# Substitutions in a nanobody modelled against janus-B

The starting design was a 116-residue nanobody that set its three binding loops against a helix, a strand and nearby loops of the sex-regulated protein janus-B from Drosophila pseudoobscura pseudoobscura. All structures and binding outcomes here were predicted, and none was measured.

Target sequence: MKILNCFSLIGQCAKPILRTYTSPAADLLKLPRVDIKEGKLRYLLLSVYIHGETKHARTVVRGWNTDSHDDIYYKNVRAMEKLGLCTKCLGGGKMDNDESARKIKIHGSCKTFGAANHHKTKEILLSSSKYKNFNITVKK

Starting nanobody: EVQLVESGGGLVQPGRSLTLSCAASGFSIRYYGLGWYRQAPGKQRELVAAIGIFIPQYADSVKGRFTISRDNAKNSIYLQMNSLRPEDTALYYCAAKSNKNDKLYWGQGTQVTVSS

The two are predicted to dock like this:
């Protein structure tokens, strides 16, 4: 027997403000896989899914200039919960994103969530139209 | 050691209110989804209310009557139960689920009995 509705504990994450016009499945498919700023930033690798349906999770990269990975985590969790989506953090790190030179250096880790798989992050960046032609390196 | 300890249950008359509390220890609830479940004798445990990091959800049978909340600074979860009905009689369990590894923790339960 599956353990007593474990997946329903978080249920459907809270309904978005305009939920009557969209579904969580549609919103999940529309999520940008990459949303990062230019410059020196912290980033998280996040798995976003409809609660109880992790087989169709979407892995996304989120990063901006901040003093704390928690800022990135809570901003993104708030946004996802408004859409009725759940979020699992797969770790984090830092990026040096020099868009004029078309270079990204991925490195470091997150105290709270540990190091992301930086090679997975690179793969996701290279799959995006904006970063597909960047020179992306992973440092230890 | 990870623990969830419920309190605040009791015997009340229909139409009255109770507040359930759940104190977490051994971990920070900051990164957990949280919920209240209940189980009446001979029935399956069912979700009553859940709250993600920010946004709550409720079973249809308790919407408008029950309010879940979290206080991360006190490491505690609450359920305000108003307009109680006899069918709310159950053993109420606090639960927490990690947003990192999907581990699920349960409390021992606190009894709520709604009877004339």
């Amino acid at each position: 027997m599956k353990i007593l509705n474990c997946f329903s504990l978080i249920g459907q994450c809270a309904k978005p403000i305009l939920r009557t016009y969209t579904s969580p499945a549609a919103d999940l498919l529309k999520l940008p896989r990459v949303d990062i700023k230019e410059g020196k930033l912290r980033y998280l690798l996040l798995s976003v899914y409809i609660h109880g349906e992790t087989k169709h999770a979407r892995t996304v990269v989120r990063g901006w200039n901040t003093d704390s990975h928690d800022d990135i985590y809570y901003k993104n969790v708030r946004a996802m919960e408004k859409l009725g989506l759940c979020t699992k953090c797969l770790g984090g790190g830092k990026m040096d994103n020099d868009e004029s030179a078309r270079k990204i250096k991925i490195h470091g880790s997150c105290k709270t969530f540990g190091a992301a798989n930086h090679h997975k992050t690179k793969e996701i960046l290279l799959s995006s139209s904006k970063y597909k032609n960047f020179n992306i390196t992973v440092k230890k | 050691e990870v623990q969830l300890v419920e309190s605040g249950g009791g015997l009340v008359q229909p139409g009255r209110s109770l507040t359930l509390s759940c104190a977490a220890s051994g971990f920070s609830i900051r990164y957990y989804g949280l919920g209240w479940y209940r189980q009446a004798p001979g029935k399956q445990r069912e979700l009553v209310a859940a709250i993600g990091i920010f946004i709550p959800q409720y079973a249809d049978s308790v919407k408008g009557r029950f309010t879940i909340s979290r206080d991360n600074a006190k490491n505690s979860i609450y359920l305000q139960m108003n307009s109680l009905r006899p069918e709310d009689t159950a053993l109420y369990y606090c639960a927490a689920k990690s947003n990192k590894n999907d581990k699920l923790y349960w409390g021992q339960g606190t009894q709520v009995t709604v009877s004339s």

Numbering runs sequentially along each chain, without an antibody scheme. In CDR1, R30 formed a salt bridge with target D70 and hydrogen-bonded to target Y74, while Y31 lay among target D70, Y73, T112 and F113. In CDR2, I53, F54 and I55 covered the target helix from Y74 to K82, each making a backbone hydrogen bond to its E81. In CDR3, N99 hydrogen-bonded to target Y73 and C89, and D102 paired with target K88.

Each candidate was built from and compared with the best design so far, called the reference.

## I55->H and Q57->H

With I55->H and Q57->H made together in CDR2, recognition of the target was predicted to continue about unaltered. I55 had touched target A14, E81 and K82, and Q57 had touched target Q12 and A14. The candidate could not be placed reliably, so contacts could not explain the tie. The reference stood.

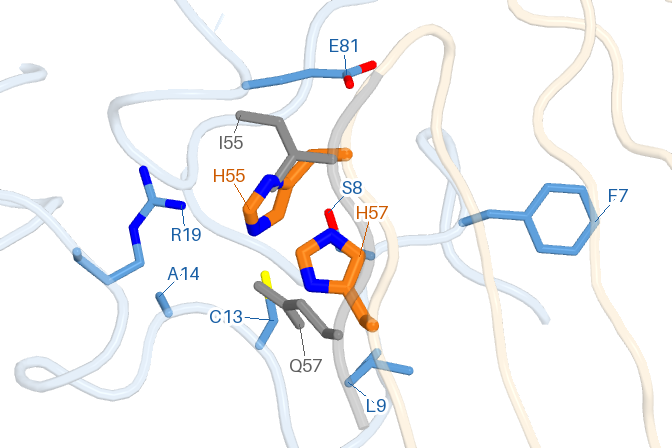
I55->H and Q57->H near target A14, R19 and E81, with old side chains gray, new ones orange and target residues blue. Here and below, any dashes link polar atoms that lie close in one sampled model; some don't hold up in repeat predictions, and the text doesn't count them.

## Q57->S

Q57->S in the binder was expected to raise affinity for the target. The shorter serine kept the contact with target A14 but gave up Q12, and the nanobody shifted, parting its L47 from target L9. These losses did not explain the gain. S57 was carried forward.

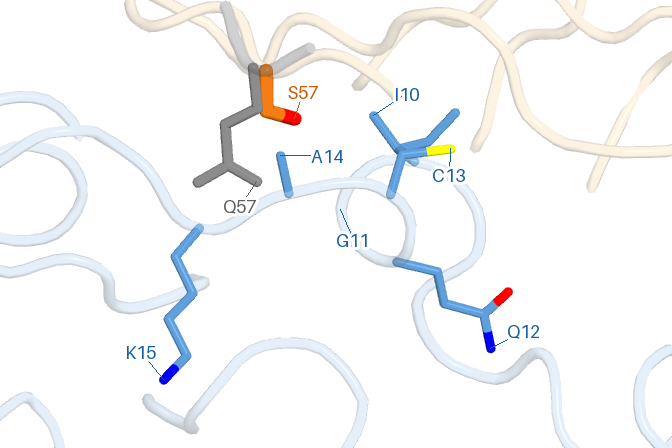
Q57->S beside target Q12 and A14.

## S57->L

S57->L likely left predicted complex formation unaffected. Leucine lost target A14 and found no steady partner, and binder R30 lost its salt bridge as the pose moved. Since leucine matched serine, small size alone seemed not to explain serine's advantage over glutamine. S57 stayed.

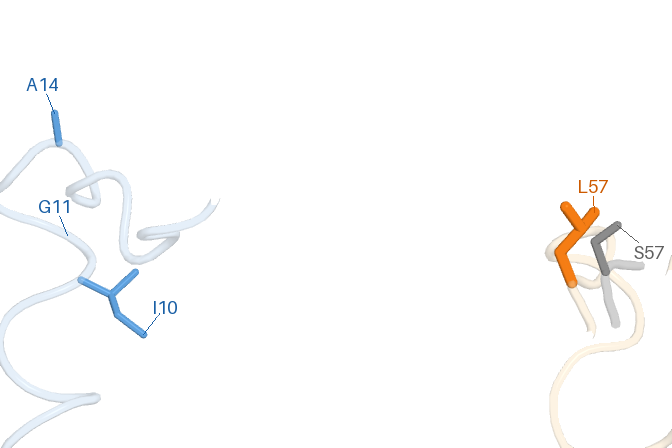
S57->L with target I10, G11 and A14.

## Y58->W

Modelling placed Y58->W, in CDR2, level with the reference. Tyrosine had made no lasting target contact, whereas the larger tryptophan reached target K15. Binder L47 and A50 also met target N5, but D102 stopped packing against target K88. The exchange brought no evident benefit and was not kept.

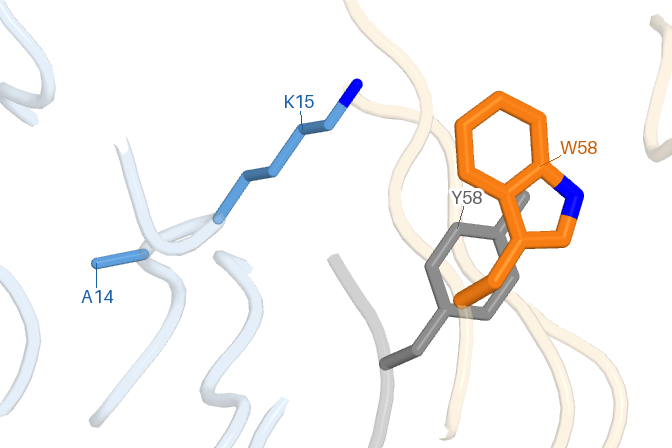
Y58->W beside target A14 and K15.

## I55->A

The I55->A variant was predicted to bind far more weakly than the reference, in which isoleucine rested against target P16, E81 and K82. No dependable pose emerged. Alanine's single methyl group was presumably too small to cover this part of the helix.

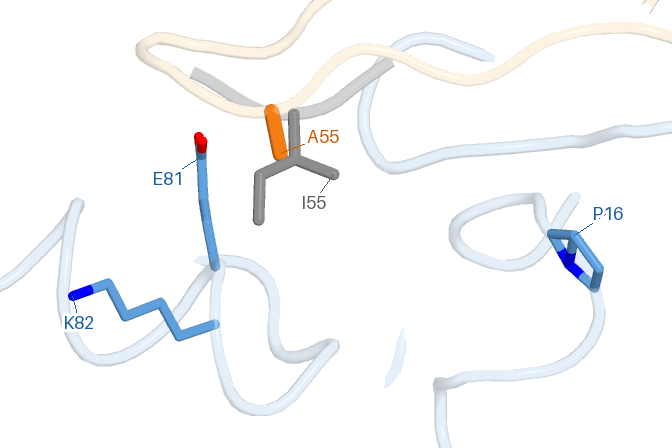
I55->A with target P16, E81 and K82.

## D102->E

With D102->E made in CDR3, predicted recognition probably deteriorated. The longer glutamate kept the salt bridge to target K88 and added a hydrogen bond to target Y49, but no longer packed against the lysine. The extra polar bond may not have repaid that loss, and D102 stayed.

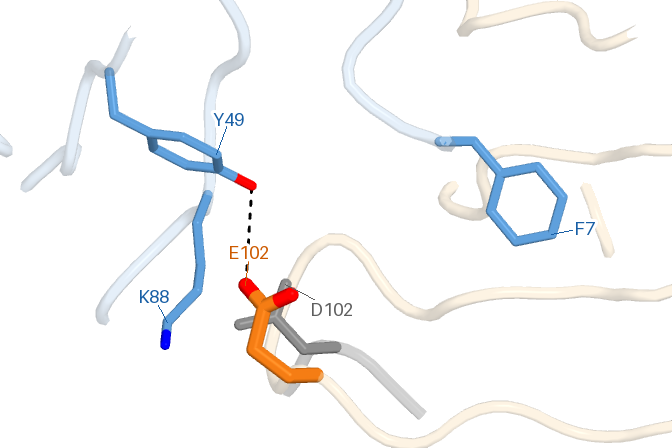
D102->E near target Y49 and K88.

## K97->I

K97->I in CDR3 was expected to leave affinity essentially intact. Lysine had only grazed target C6 and F7, while isoleucine settled against target L4, N5 and F7. The accompanying shift broke the salt bridge of binder R30, perhaps cancelling the benefit. The reference was unchanged.

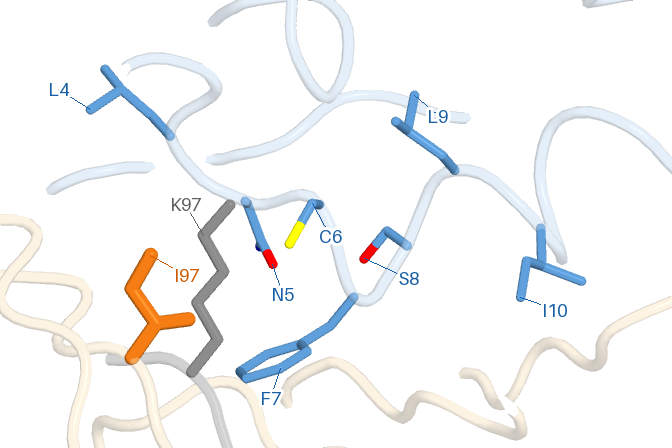
K97->I among target L4, N5, C6 and F7.

## I55->D

I55->D likely disfavored complex formation, and by a large predicted margin. The model gave no trustworthy arrangement to inspect. Aspartate would remove the hydrophobic bulk that had met target P16, E81 and K82 and put a negative charge near E81, either of which could have been costly.

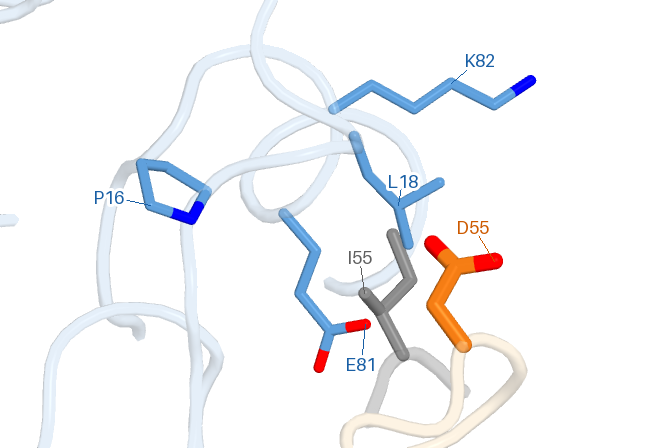
I55->D with target P16, E81 and K82.

## G33->L and K97->A

Modelling placed the pair G33->L and K97->A far below the reference. G33, in CDR1, had lacked a steady target partner, and K97 had only brushed target C6 and F7. With the new pose uncertain and neither substitution tested alone, the loss could not be assigned to either.

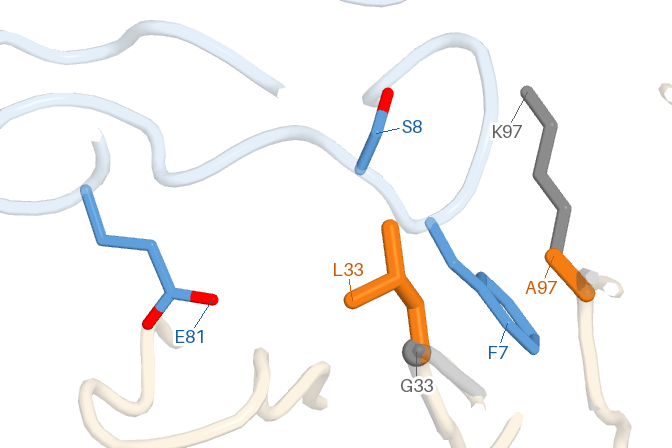
G33->L and K97->A near target F7, S8 and E81, with the old binder laid onto the new pose.

## Y31->F

The Y31->F variant was predicted to bind on par with the reference. Removing the hydroxyl cost the hydrogen bond to target D70, but the ring kept its neighbors and added target Y74. Framework Y37 also gained hydrogen bonds to the target backbone at I3 and L4, possibly compensating. Y31 was retained.

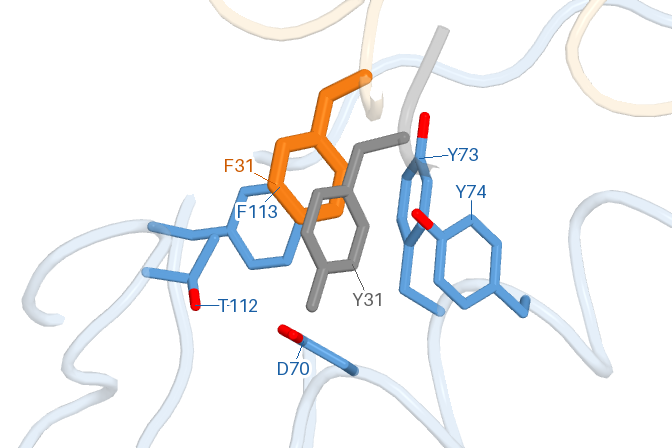
Y31->F among target D70, Y73, Y74, T112 and F113.

## K97->V

Once K97->V was made, recognition was predicted to deteriorate. Valine met target I10 in place of lysine's faint contacts with C6 and F7. In the shifted complex, binder R30 lost its salt bridge and N99 its backbone bond to target C89. Isoleucine had spared the latter bond, which may explain why it fared better.

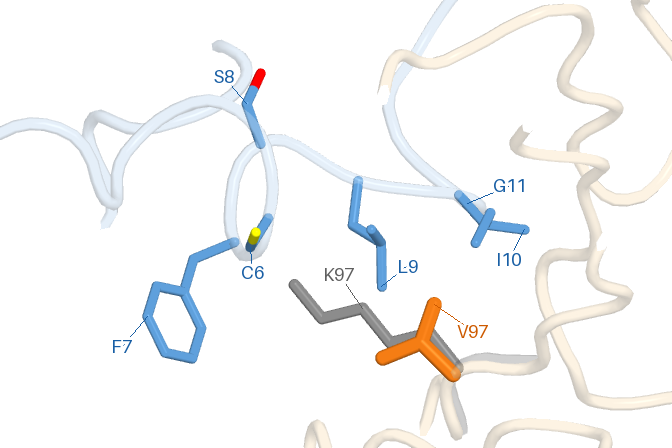
K97->V beside target C6, F7 and I10.

## R30->Y

R30->Y in CDR1 was expected to lower affinity sharply. Arginine had paired with target D70 while both packing against and hydrogen-bonding to target Y74. The candidate had no reliable pose, but a rigid, neutral tyrosine presumably could not serve both partners as the long, charged arginine had.

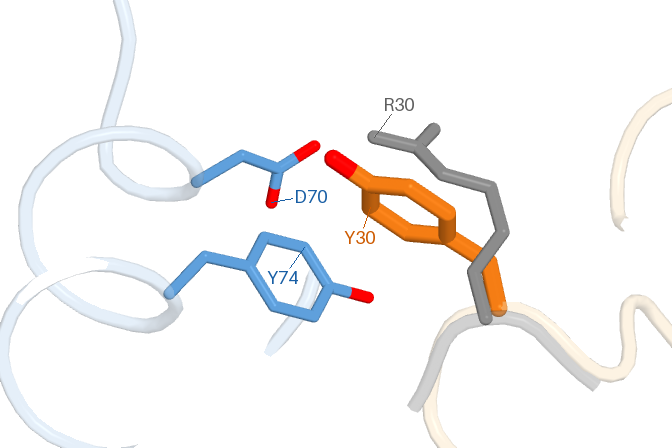
R30->Y with target D70 and Y74.

## N99->L

N99->L in CDR3 likely disfavored complex formation in the model. The backbone bond to target C89 survived, but leucine could not replace asparagine's hydrogen bond to target Y73. New contacts elsewhere with target N5 and S8 apparently did not make up the difference.

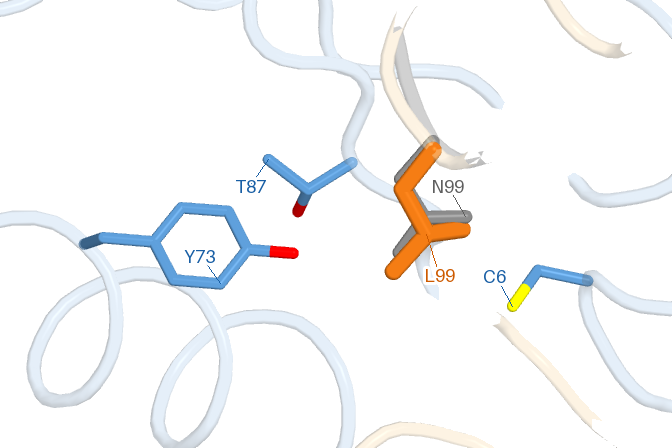
N99->L near target Y73 and T87.

## D102->L

Modelling placed D102->L above the reference. Leucine gave up the salt bridge but still lay against target K88 in a shifted pose. Lysine has a long hydrocarbon stem, and exposed salt bridges often contribute little, so packing may have mattered more than charge, as glutamate had also suggested. L102 was carried forward.

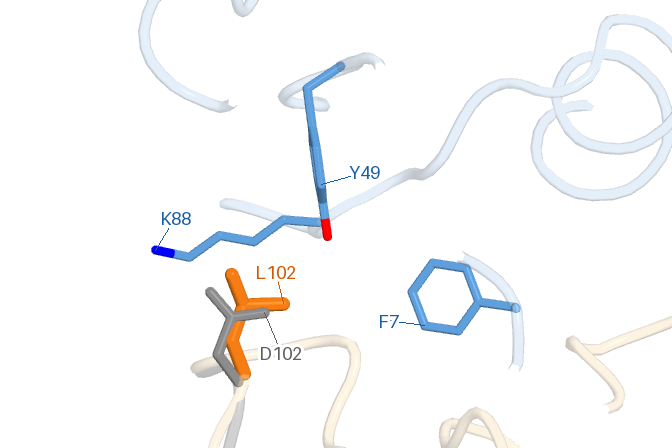
D102->L with target F7, Y49 and K88.

## N99->D

The N99->D variant was predicted to bind more weakly than the new reference. Aspartate kept the bonds to target Y73 and C89 and even added packing against Y73, so the contacts did not explain the decline. One possibility was the cost of partly withdrawing a charge from water.

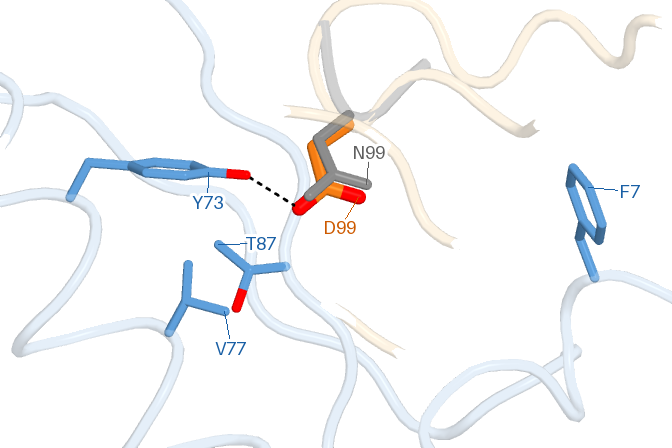
N99->D near target Y73, V77 and T87.

## Y32->F and G33->N

With Y32->F and G33->N made together in CDR1, recognition was predicted to improve. Position 32 had no steady target contact before or after. Asparagine packed against target F7, which glycine had scarcely reached, and framework Y37 joined it there. Better enclosure of F7 was a plausible cause, although neither substitution was isolated. Both were carried forward.

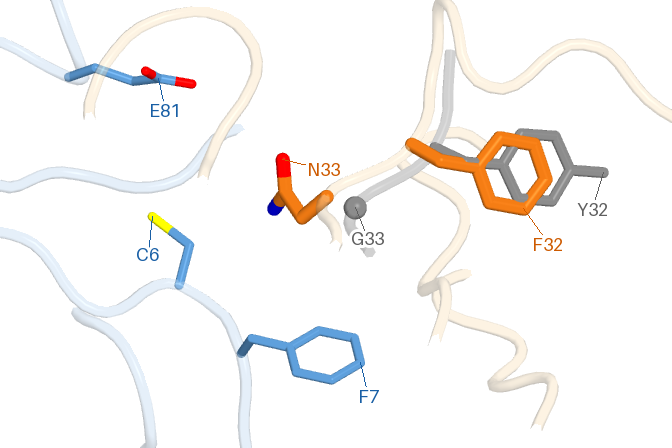
Y32->F and G33->N with target C6, F7 and E81.

## Y31->F alongside F32, N33 and L102

Y31->F in this binder was expected to lower affinity. The ring again added target Y74 and lost the hydrogen bond to target D70. This time binder Y37 and A95 also left target F7, and R30 stopped packing against target Y74. The cost of removing the hydroxyl thus seemed to depend on the surrounding sequence.

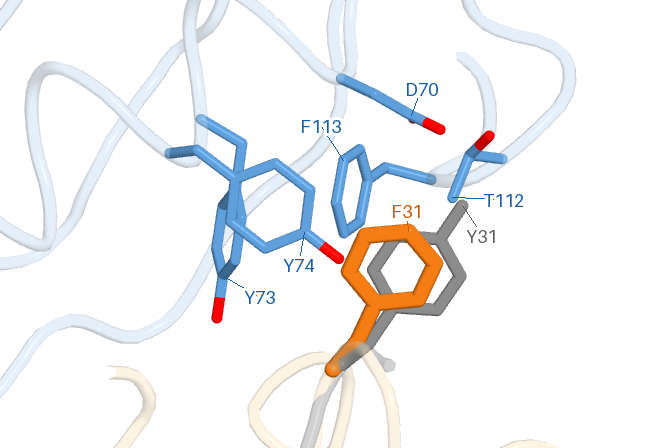
Y31->F with target D70, Y73, Y74 and F113.

## N99->V

N99->V likely disfavored predicted complex formation. Valine kept the backbone bond to target C89 and touched target Y73, but could not hydrogen-bond to it. Binder F54 also lost target V77. Together with leucine and aspartate, this suggested a preference for a neutral, hydrogen-bonding side chain.

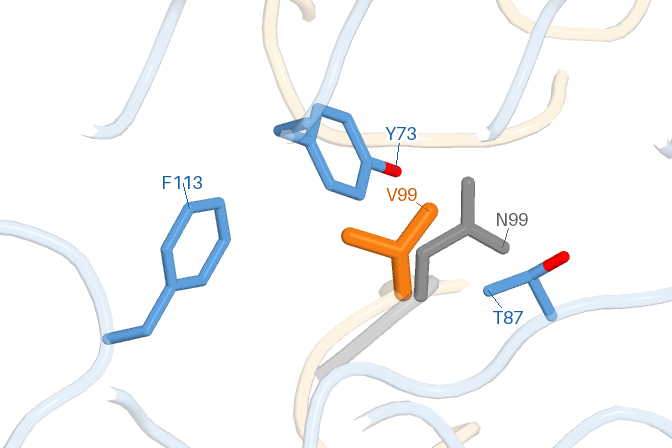
N99->V near target Y73, T87 and F113.

## L34->F

Modelling placed L34->F, in CDR1, level with the reference. Both side chains only skimmed target F7. As the pose moved, binder Y37, A95 and K97 left F7 while hydrogen bonds formed to target C6 and S8, an apparently even trade. L34 was retained.

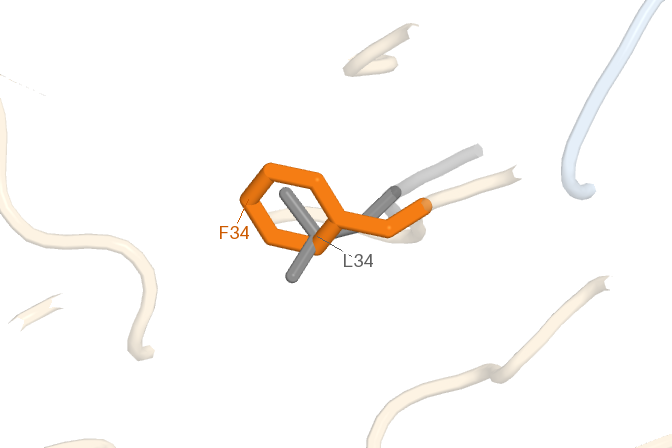
L34->F, with no target residue close enough to be drawn.

## The final design and what the target wants

The best design carried Y32->F, G33->N, Q57->S and D102->L. It was predicted to bind far better than the start, with a confidently modelled interface.

Final nanobody: EVQLVESGGGLVQPGRSLTLSCAASGFSIRYFNLGWYRQAPGKQRELVAAIGIFIPSYADSVKGRFTISRDNAKNSIYLQMNSLRPEDTALYYCAAKSNKNLKLYWGQGTQVTVSS

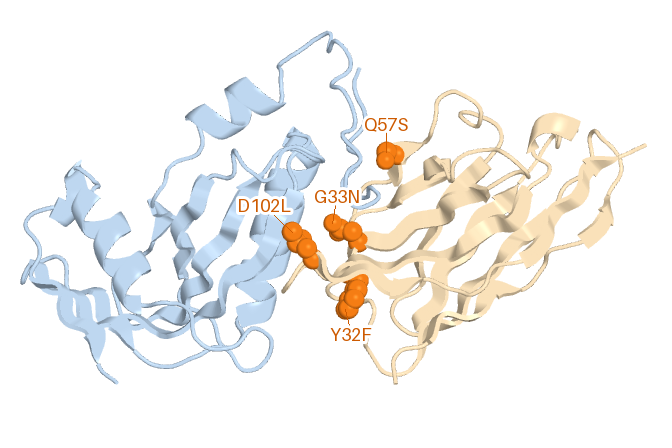
The whole final complex, with the target pale blue, the binder pale orange and side chains that differ from the start as orange spheres.

Along the target helix, the predictions favored arginine at binder position 30 and tyrosine at 31, both engaging target D70, and the hydrophobic run of binder I53, F54 and I55 around target E81, although 53 and 54 were never varied. Near the target strand, they favored a neutral amide at binder position 99 and leucine at 102 against target K88.

Contacts with the target's N-terminal loop varied between candidates and were a less certain guide. In the final model, binder N33, Y37, A95, K97 and L104 surrounded target F7. The predictions favored binder F32 and N33 as a pair, and serine over glutamine at 57, where leucine did about as well as serine.

The changes most disfavored in the binder were alanine or aspartate at 55, tyrosine at 30, and L33 combined with A97. The predictions also weighed against valine at 97, against leucine, valine or aspartate at 99, and, in the final sequence, against phenylalanine at 31.